A nanobody against the regulatory protein TetR

The target is the bacterial regulatory protein TetR: MDIVTAEFLAYGYEGANIARVARTAGVSPKTIYARYATKDELLLAVVVHLTEASHEGLAQELTDGSISPEQGLTTFALTTAYHWTSEREFGLYRLVITEAGRFPHLVTLYRESTDAFREVVTAYLTDQVARRVLVIKDVSTAVQLFVSVTTGQIRERMLLGERPSSSEIEAQVKEGVRMFLAWCKNE

The starting nanobody, numbered sequentially along its chain, is: QVQLQESGGGLVQPGGSLRLSCAASGRTDDRFFLSWFRQAPGKEREFVATALWGFDYAFYADSVQGRFTVSRDNAKNTVYLQMNSLKPEDTAVYYCAISKRGYRKSSADYWGQGTQVTVSS

Co-folded model of the target and the binder:
Amino acid sequence: MDIVTAEFLAYGYEGANIARVARTAGVSPKTIYARYATKDELLLAVVVHLTEASHEGLAQELTDGSISPEQGLTTFALTTAYHWTSEREFGLYRLVITEAGRFPHLVTLYRESTDAFREVVTAYLTDQVARRVLVIKDVSTAVQLFVSVTTGQIRERMLLGERPSSSEIEAQVKEGVRMFLAWCKNE
Amino acid sequence: QVQLQESGGGLVQPGGSLRLSCAASGRTDDRFFLSWFRQAPGKEREFVATALWGFDYAFYADSVQGRFTVSRDNAKNTVYLQMNSLKPEDTAVYYCAISKRGYRKSSADYWGQGTQVTVSS
């Protein structure tokens, strides 16, 4: 699976060469296709594998109540940005985006793999509203805005071939969190 | 496999300073939380501070805010805890921990053996 994954991440669906994979793995192409009848099924298996691995690496905690919302949200957004800007995670994201028009079910799989992240933020913001620490009318909208203002630009820049430094990511996340919290106060 | 080694503990007078070190060996490039905890006699291990790998961002328990500072040397794979204005209630065994998932003690994947800090009144 690792050799197949590297092939699809490097070359995409069209450029991936299953004969090259077979040679690298020391098996025949028949051996690969005995498990996955088509190149399409192989791509799906790669995306399933990558989304499962993505779950294992994602931060799953936001608060113990001893830190401020600003600290908690900043910590979460920084760890998320680090996770999503890793070579493997960004490769998965780019593969899904590139192939989405041809394979729309890849988008469904990717969304499902990121739901856990959104659920952590949702639970946190819901709890902060219940404790009257934050004022938010619609938690679902707030989660979307939070993601957009903290990490959205970073992923866009990477799709355009940029590689933001850790200090650039940190500055963007801190400003995004400040903006988000100001929005909560004026809602 | 990751191993953590704390050092720098000792005996100090109130108002004094110490710097603790936590040296990590093994692979730590996919660990985000580098945390310090402490355990006083008869008490549970409590959070002190967290530093995020790959960023300069850190945060602290209220009881140490403004007195303790976390820093790191990426080349040495080492995290430091600078403890200033020490108080008798800071007396504890200090542990470092690494985690992918969070900064709570329940989230820690690896722990060091601990180093004793004693602040005599």
């Amino acid at each position: 699976m690792d050799i197949v994954t590297a092939e699809f991440l490097a070359y995409g669906y069209e450029g991936a060469n299953i004969a090259r994979v077979a040679r690298t793995a020391g098996v025949s192409p028949k051996t690969i296709y005995a498990r996955y009848a088509t190149k399409d099924e192989l791509l799906l298996a790669v995306v399933v594998h990558l989304t499962e691995a993505s779950h294992e690496g994602l931060a799953q905690e936001l608060t113990d109540g001893s830190i401020s919302p600003e600290q908690g949200l900043t910590t979460f957004a920084l760890t998320t940005a680090y996770h999503w800007t890793s070579e493997r995670e960004f490769g998965l994201y780019r593969l899904v985006i590139t192939e989405a028009g041809r394979f729309p079910h890849l988008v469904t799989l990717y969304r499902e793999s990121t739901d856990a992240f959104r659920e952590v933020v949702t639970a946190y913001l819901t709890d902060q509203v219940a404790r009257r620490v934050l004022v938010i009318k619609d938690v679902s909208t707030a989660v979307q805005l939070f993601v957009s203002v903290t990490t959205g630009q970073i992923r866009e820049r990477m799709l355009l071939g940029e590689r933001p430094s850790s200090s650039e990511i940190e500055a963007q996340v801190k400003e995004g969190v400040r903006m988000f919290l100001a929005w909560c106060k004026n809602e | 496999q990751v191993q953590l080694q704390e050092s720098g503990g000792g005996l100090v007078q109130p108002g004094g300073s110490l710097r603790l070190s936590c040296a990590a060996s093994g692979r730590t490039d996919d660990r985000f939380f580098l945390s310090w905890f402490r355990q006083a006699p008869g008490k549970e291990r409590e959070f002190v501070a967290t530093a995020l790998w790959g960023f300069d961002y850190a945060f602290y328990a209220d009881s140490v805010q403004g007195r303790f500072t976390v820093s790191r040397d990426n080349a040495k794979n080492t995290v430091y805890l600078q403890m200033n204005s020490l108080k008798p209630e800071d007396t504890a065994v200090y542990y470092c921990a690494i985690s992918k998932r969070g900064y709570r003690k329940s989230s820690a994947d690896y722990w060091g053996q601990g180093t004793q800090v004693t602040v005599s009144s």

All structures here are computed, and whether a mutation strengthens, weakens or maintains binding is likewise predicted rather than measured.

The first variant, R101L/S107G, is predicted to bind worse than the starting nanobody. It removes a positive charge and a hydroxyl from CDR3. Neither nanobody can be placed reliably on TetR, so there are no contacts to explain the difference, and the starting sequence remains the current lead.

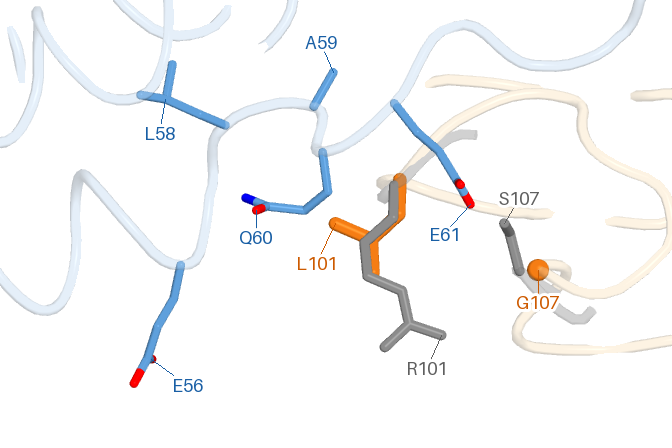
R101L/S107G near TetR L58, Q60 and E61, with old side chains in gray, new ones in orange and target residues in blue. The close-ups each come from a single predicted structure, whose polar contacts are dashed; the description keeps to bonds found in a majority of the models.

F59Y/R104Q also gives worse predicted binding. It adds a hydroxyl to an aromatic ring in CDR2 and neutralizes an arginine in CDR3. The docking stays uncertain, leaving no structural basis for blaming either mutation.

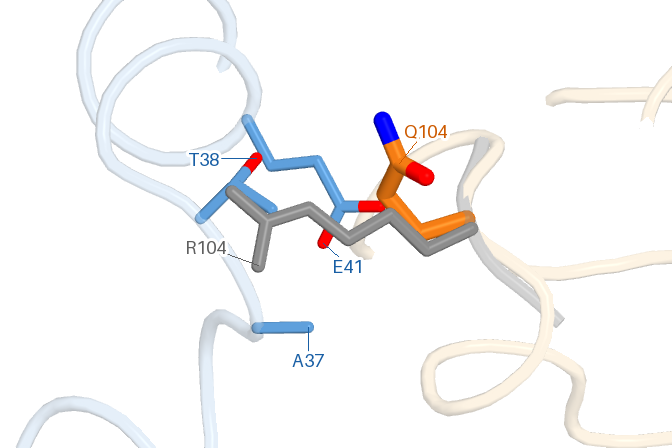
R104Q, with the old binder laid onto the new pose, near TetR A37, T38 and E41.

With D56W/S107L, the nanobody is again predicted to bind worse. Small polar side chains in CDR2 and CDR3 become large hydrophobic ones, but the added greasy surface does not produce a well-defined complex.

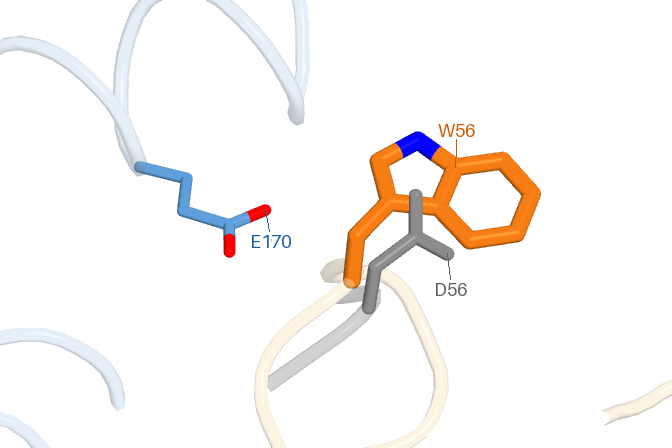
D56W beside TetR E170.

R104L is predicted to bind worse as well. Here the loss belongs to a single mutation, a leucine in place of the CDR3 arginine, although without a trustworthy placement I cannot say which interaction matters.

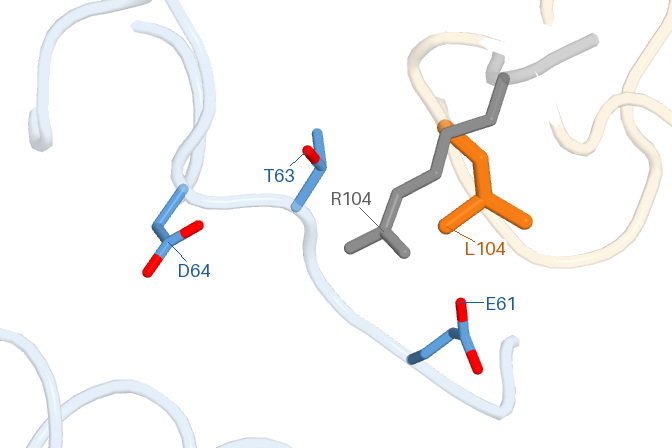
R104L near TetR E61, T63 and D64.

D56S is predicted to bind far better and becomes the current lead. The nanobody now settles into a defined position, with S56 in CDR2 hydrogen bonding to TetR E170 through its backbone and its side chain. An aspartate here would face another carboxylate, so serine probably replaces a repulsion with a hydrogen bond donor. Removing the charge may not be enough, since the variant carrying tryptophan here did not help.

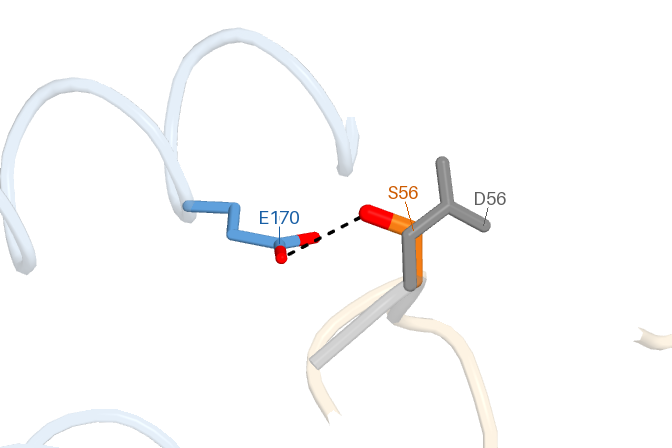
D56S beside TetR E170.

The CDR1 variant D29M/F32G is predicted to bind far worse than this new lead, and its placement becomes uncertain. In the lead, the backbone of D29 hydrogen bonds to TetR Y82, while F32 rests against target residues L78, T79 and Y82. Glycine has no side chain to cover that helical surface, which is a plausible cause, though the two mutations are not separated.

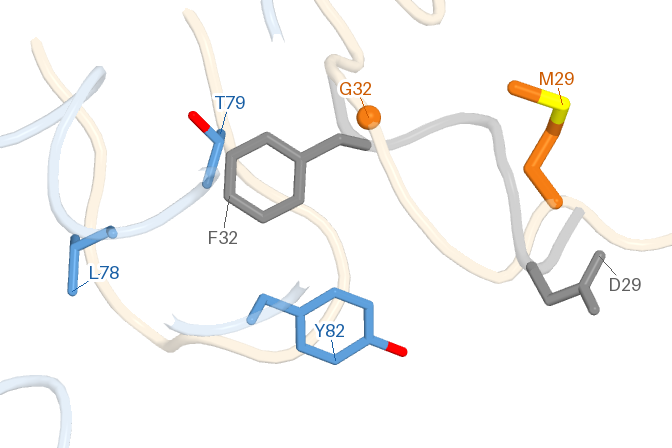
D29M/F32G near TetR L78, T79 and Y82.

R31F leaves predicted binding about the same and is not kept. Neither arginine nor phenylalanine at this CDR1 position makes lasting contact with TetR, which fits the indifference to such a large change in chemistry.

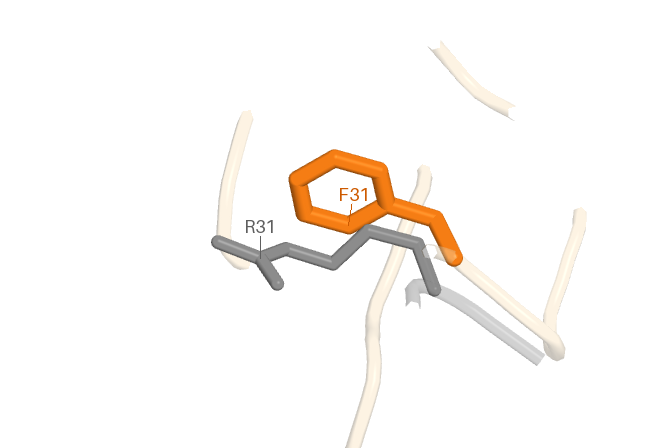
R31F, with no target residue close enough to be drawn.

For F32D/R104Q, predicted binding is far worse, with no dependable docking. Aspartate puts a charge where the F32 ring covered TetR L78, T79 and Y82. In CDR3, the lead's R104 forms a salt bridge with target D64, lies against D64 and E61, and hydrogen bonds to E61 through its backbone. Neutral glutamine cannot form that salt bridge, so either mutation could be costly.

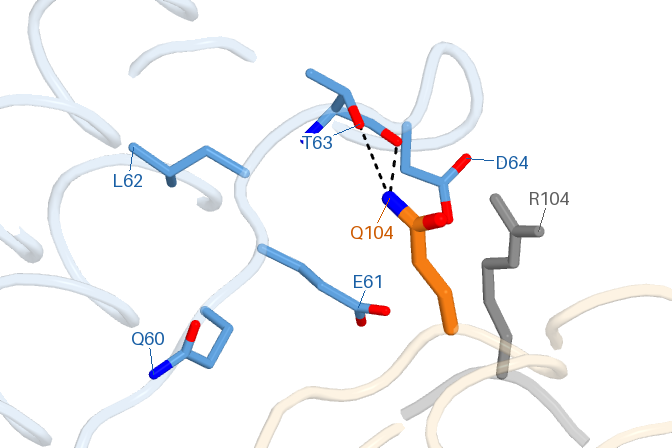
R104Q near TetR E61, T63 and D64.

S56D/Y57W is likewise predicted to bind far worse. It returns the aspartate to the position facing TetR E170 and enlarges Y57, which in the lead nestles against target T74, L78 and K174 and makes a backbone hydrogen bond to E170. The complex is once more poorly defined. Given the starting design's behavior, the aspartate could account for this alone, so we learn little about the tryptophan.

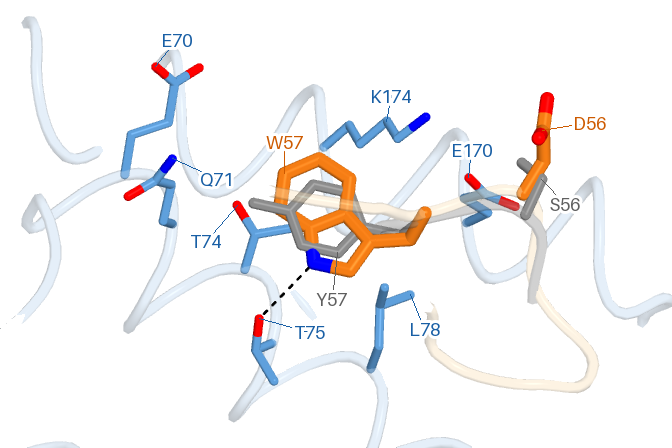
S56D/Y57W near TetR T74, L78, E170 and K174.

F33Y/S56V gives far worse predicted binding, although the nanobody still docks. Y33 in CDR1 keeps the phenylalanine's contact with TetR T75 and adds a hydrogen bond to T79. V56 retains the backbone bond to target E170 but lacks the hydroxyl for the side-chain bond, and in CDR3 the R104 backbone loses its bond to target E61. Whichever mutation is responsible, the new hydrogen bond does not make up for the damage.

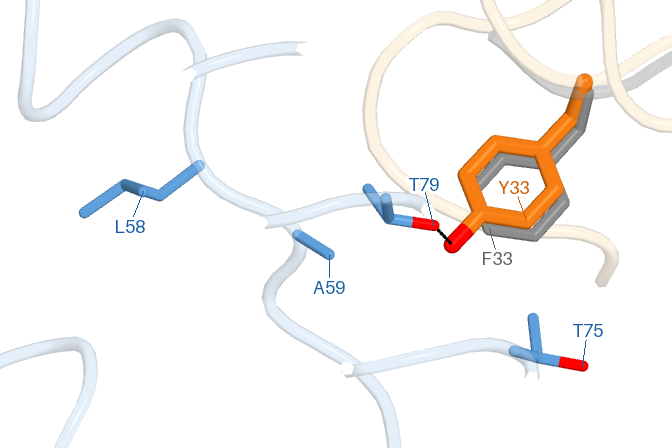
F33Y near TetR L58, T75 and T79.

S56R/Y57N is predicted to bind far worse, and the model can no longer position it with confidence. Arginine might seem a natural partner for TetR E170, but it may be too long for a site where the nanobody's backbone already touches that glutamate. Asparagine also gives up the ring that covered target T74, L78 and K174.

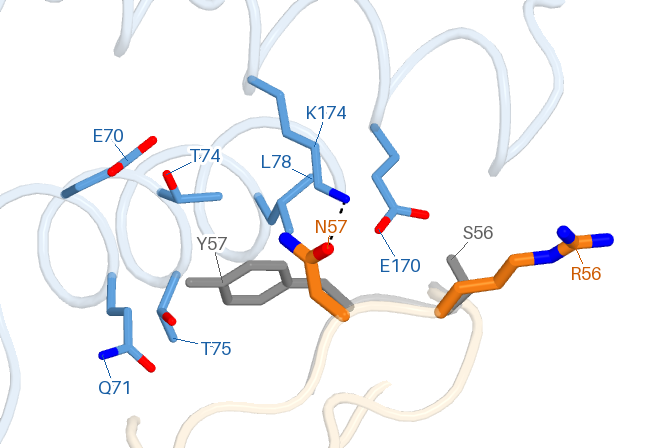
S56R/Y57N near TetR T74, L78, E170 and K174.

The single CDR3 mutation G102S is predicted to bind worse. The glycine only grazes TetR E61, and the serine only grazes Q60. The larger changes are in its neighbors, as the backbones of Y103 and R104 and the side chain of S107 all lose their hydrogen bonds to target E61. I infer that glycine allows a loop shape that presents these groups to the glutamate.

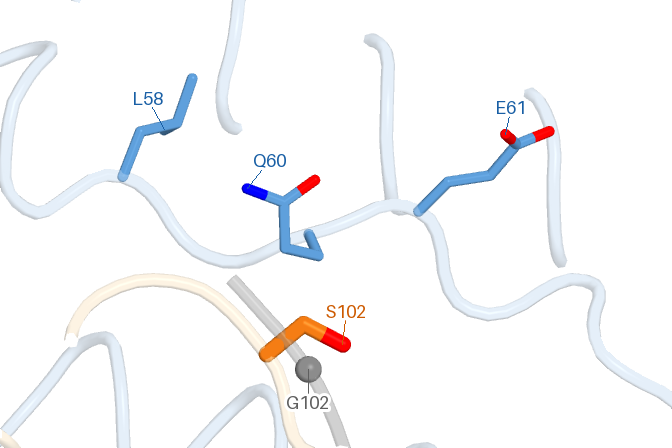
G102S near TetR L58, Q60 and E61.

Predicted binding is far worse for F32W/Y103L, which has no well-defined position on the target. In the lead, Y103 of CDR3 lies against TetR E61 and I67, with a backbone hydrogen bond to E61 and a side-chain one to S66. Leucine offers neither the ring nor the hydroxyl. Tryptophan may also be too large for the F32 site on target L78, T79 and Y82, but the effects cannot be disentangled.

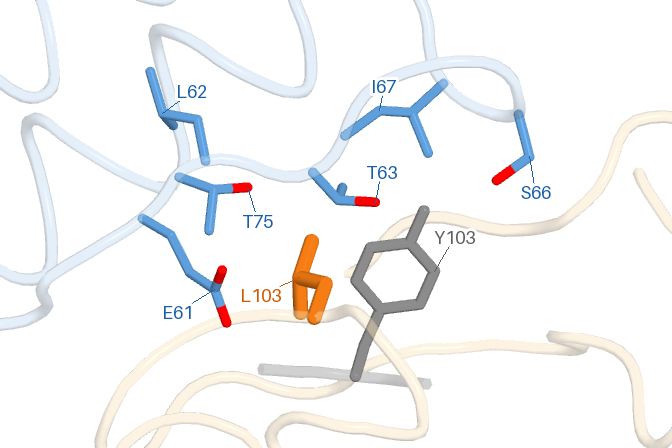
Y103L near TetR E61, L62, S66 and I67.

D29F/W53G is predicted to bind about as well as the current lead, which stays unchanged. F29 preserves the hydrogen bond to TetR Y82, understandably, since it comes from the backbone. Position 53 in CDR2 merely brushes Y82, whether tryptophan or glycine. Both side chains look dispensable in this background, unless their effects cancel.

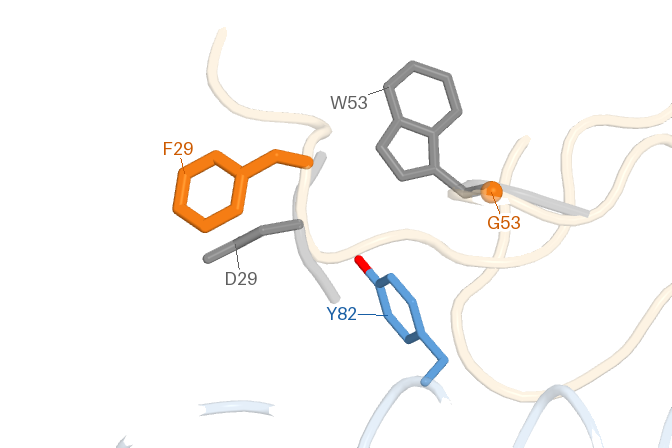
D29F/W53G beside TetR Y82.

T28I/R31F is predicted to bind better and joins D56S in the current lead. Neither CDR1 position holds a steady contact with TetR before or after, so the contacts do not explain the gain. Because R31F alone made little difference, T28I or the combination seems responsible, perhaps through the shape of the loop.

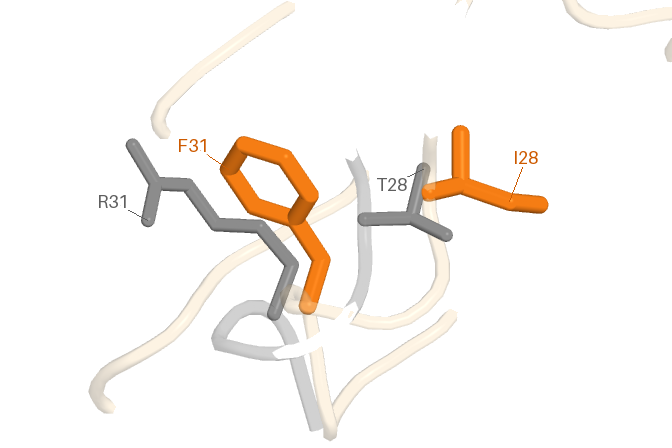
T28I/R31F, with no target residue close enough to be drawn.

Against this updated lead, S56R/Y57M is predicted to bind far worse and cannot be docked reliably. Methionine is more hydrophobic than the asparagine tried earlier, yet it does not rescue the arginine variant. The serine's bonding to TetR E170 and the tyrosine's packing against T74, L78 and K174 are again given up together, so their contributions remain unresolved.

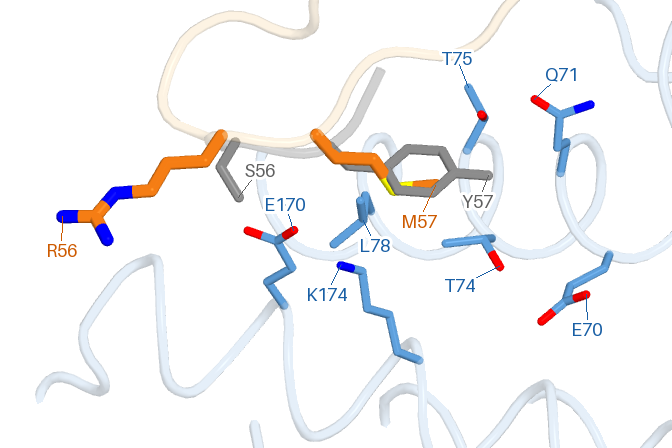
S56R/Y57M near TetR T74, L78, E170 and K174.

R104K/K105A improves predicted binding, and both CDR3 mutations are carried forward. K104 keeps the salt bridge to TetR D64, along with the packing and backbone hydrogen bond to E61. It gives up the arginine's packing on D64 and bonds to the target backbone at Q60 and E61, but gains a hydrogen bond to S66. Position 105 has no persistent target contact as lysine or alanine. The shorter cation may suit this acidic site, though the alanine could contribute indirectly.

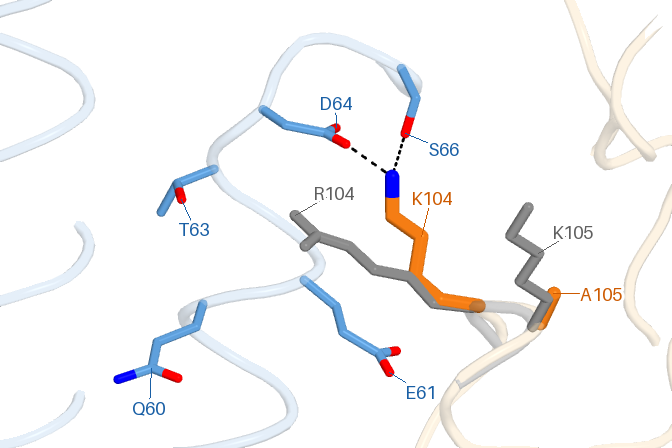
R104K/K105A near TetR Q60, E61, D64 and S66.

W53I/S56I is predicted to bind worse and is dropped. In the current lead, W53 leans against TetR Y82, a contact that isoleucine does not sustain. I56 keeps the backbone bond to target E170 but, like valine, loses the side-chain one. The nanobody's F33 gains contact with target T79 without offsetting the loss. Since a variant with glycine at 53 was tolerated in an earlier lead, I suspect the missing serine hydroxyl, though it is not isolated here.

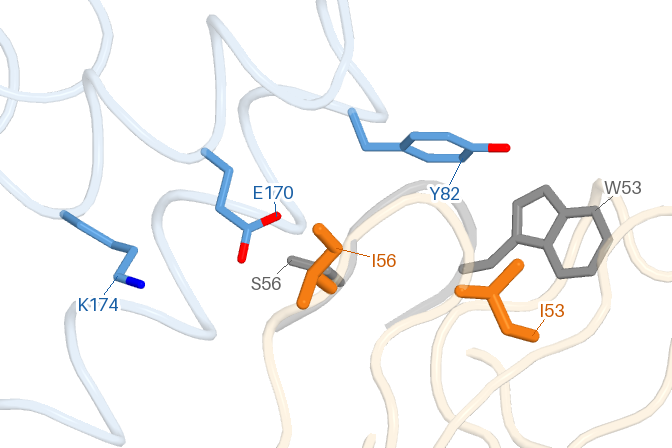
W53I/S56I near TetR Y82, E170 and K174.

The best design overall carries T28I/R31F/D56S/R104K/K105A. It is predicted to bind far better than the start, with moderate confidence in the modelled interface. Its sequence is: QVQLQESGGGLVQPGGSLRLSCAASGRIDDFFFLSWFRQAPGKEREFVATALWGFSYAFYADSVQGRFTVSRDNAKNTVYLQMNSLKPEDTAVYYCAISKRGYKASSADYWGQGTQVTVSS

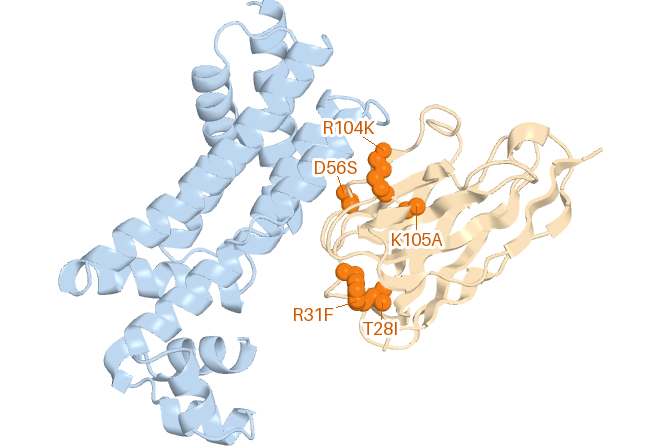
The final complex, with TetR in pale blue, the nanobody in pale orange and side chains that differ from the start as orange spheres.

The predictions favor a nanobody that covers TetR's helical surface with aromatic rings and offers hydrogen bond donors to the acidic residues around it. In CDR1, F32 covers target L78, T79 and Y82, and F33 covers L58 and T75. In CDR2, Y57 lies on target T74, L78 and K174, with L52, W53, F55 and F59 extending the hydrophobic face. The case for these side chains rests on modelled contacts and paired mutations, and L52 and F55 were never varied.

The clearest preference is at nanobody position 56, where a small, neutral hydroxyl suits target E170. In CDR3, the predictions favor glycine at 102, a tyrosine at 103 that reaches target S66 and I67, and a positive charge at 104 for target D64, with lysine in the best design. S107 adds its hydroxyl to the bonding around target E61. Positions 28, 29, 31 and 105 appear freer to vary. The changes to avoid are an acid or a larger side chain at 56, replacing the aromatic residues at 32, 57 and 103, neutralizing 104, and anything that pulls CDR3 away from TetR E61.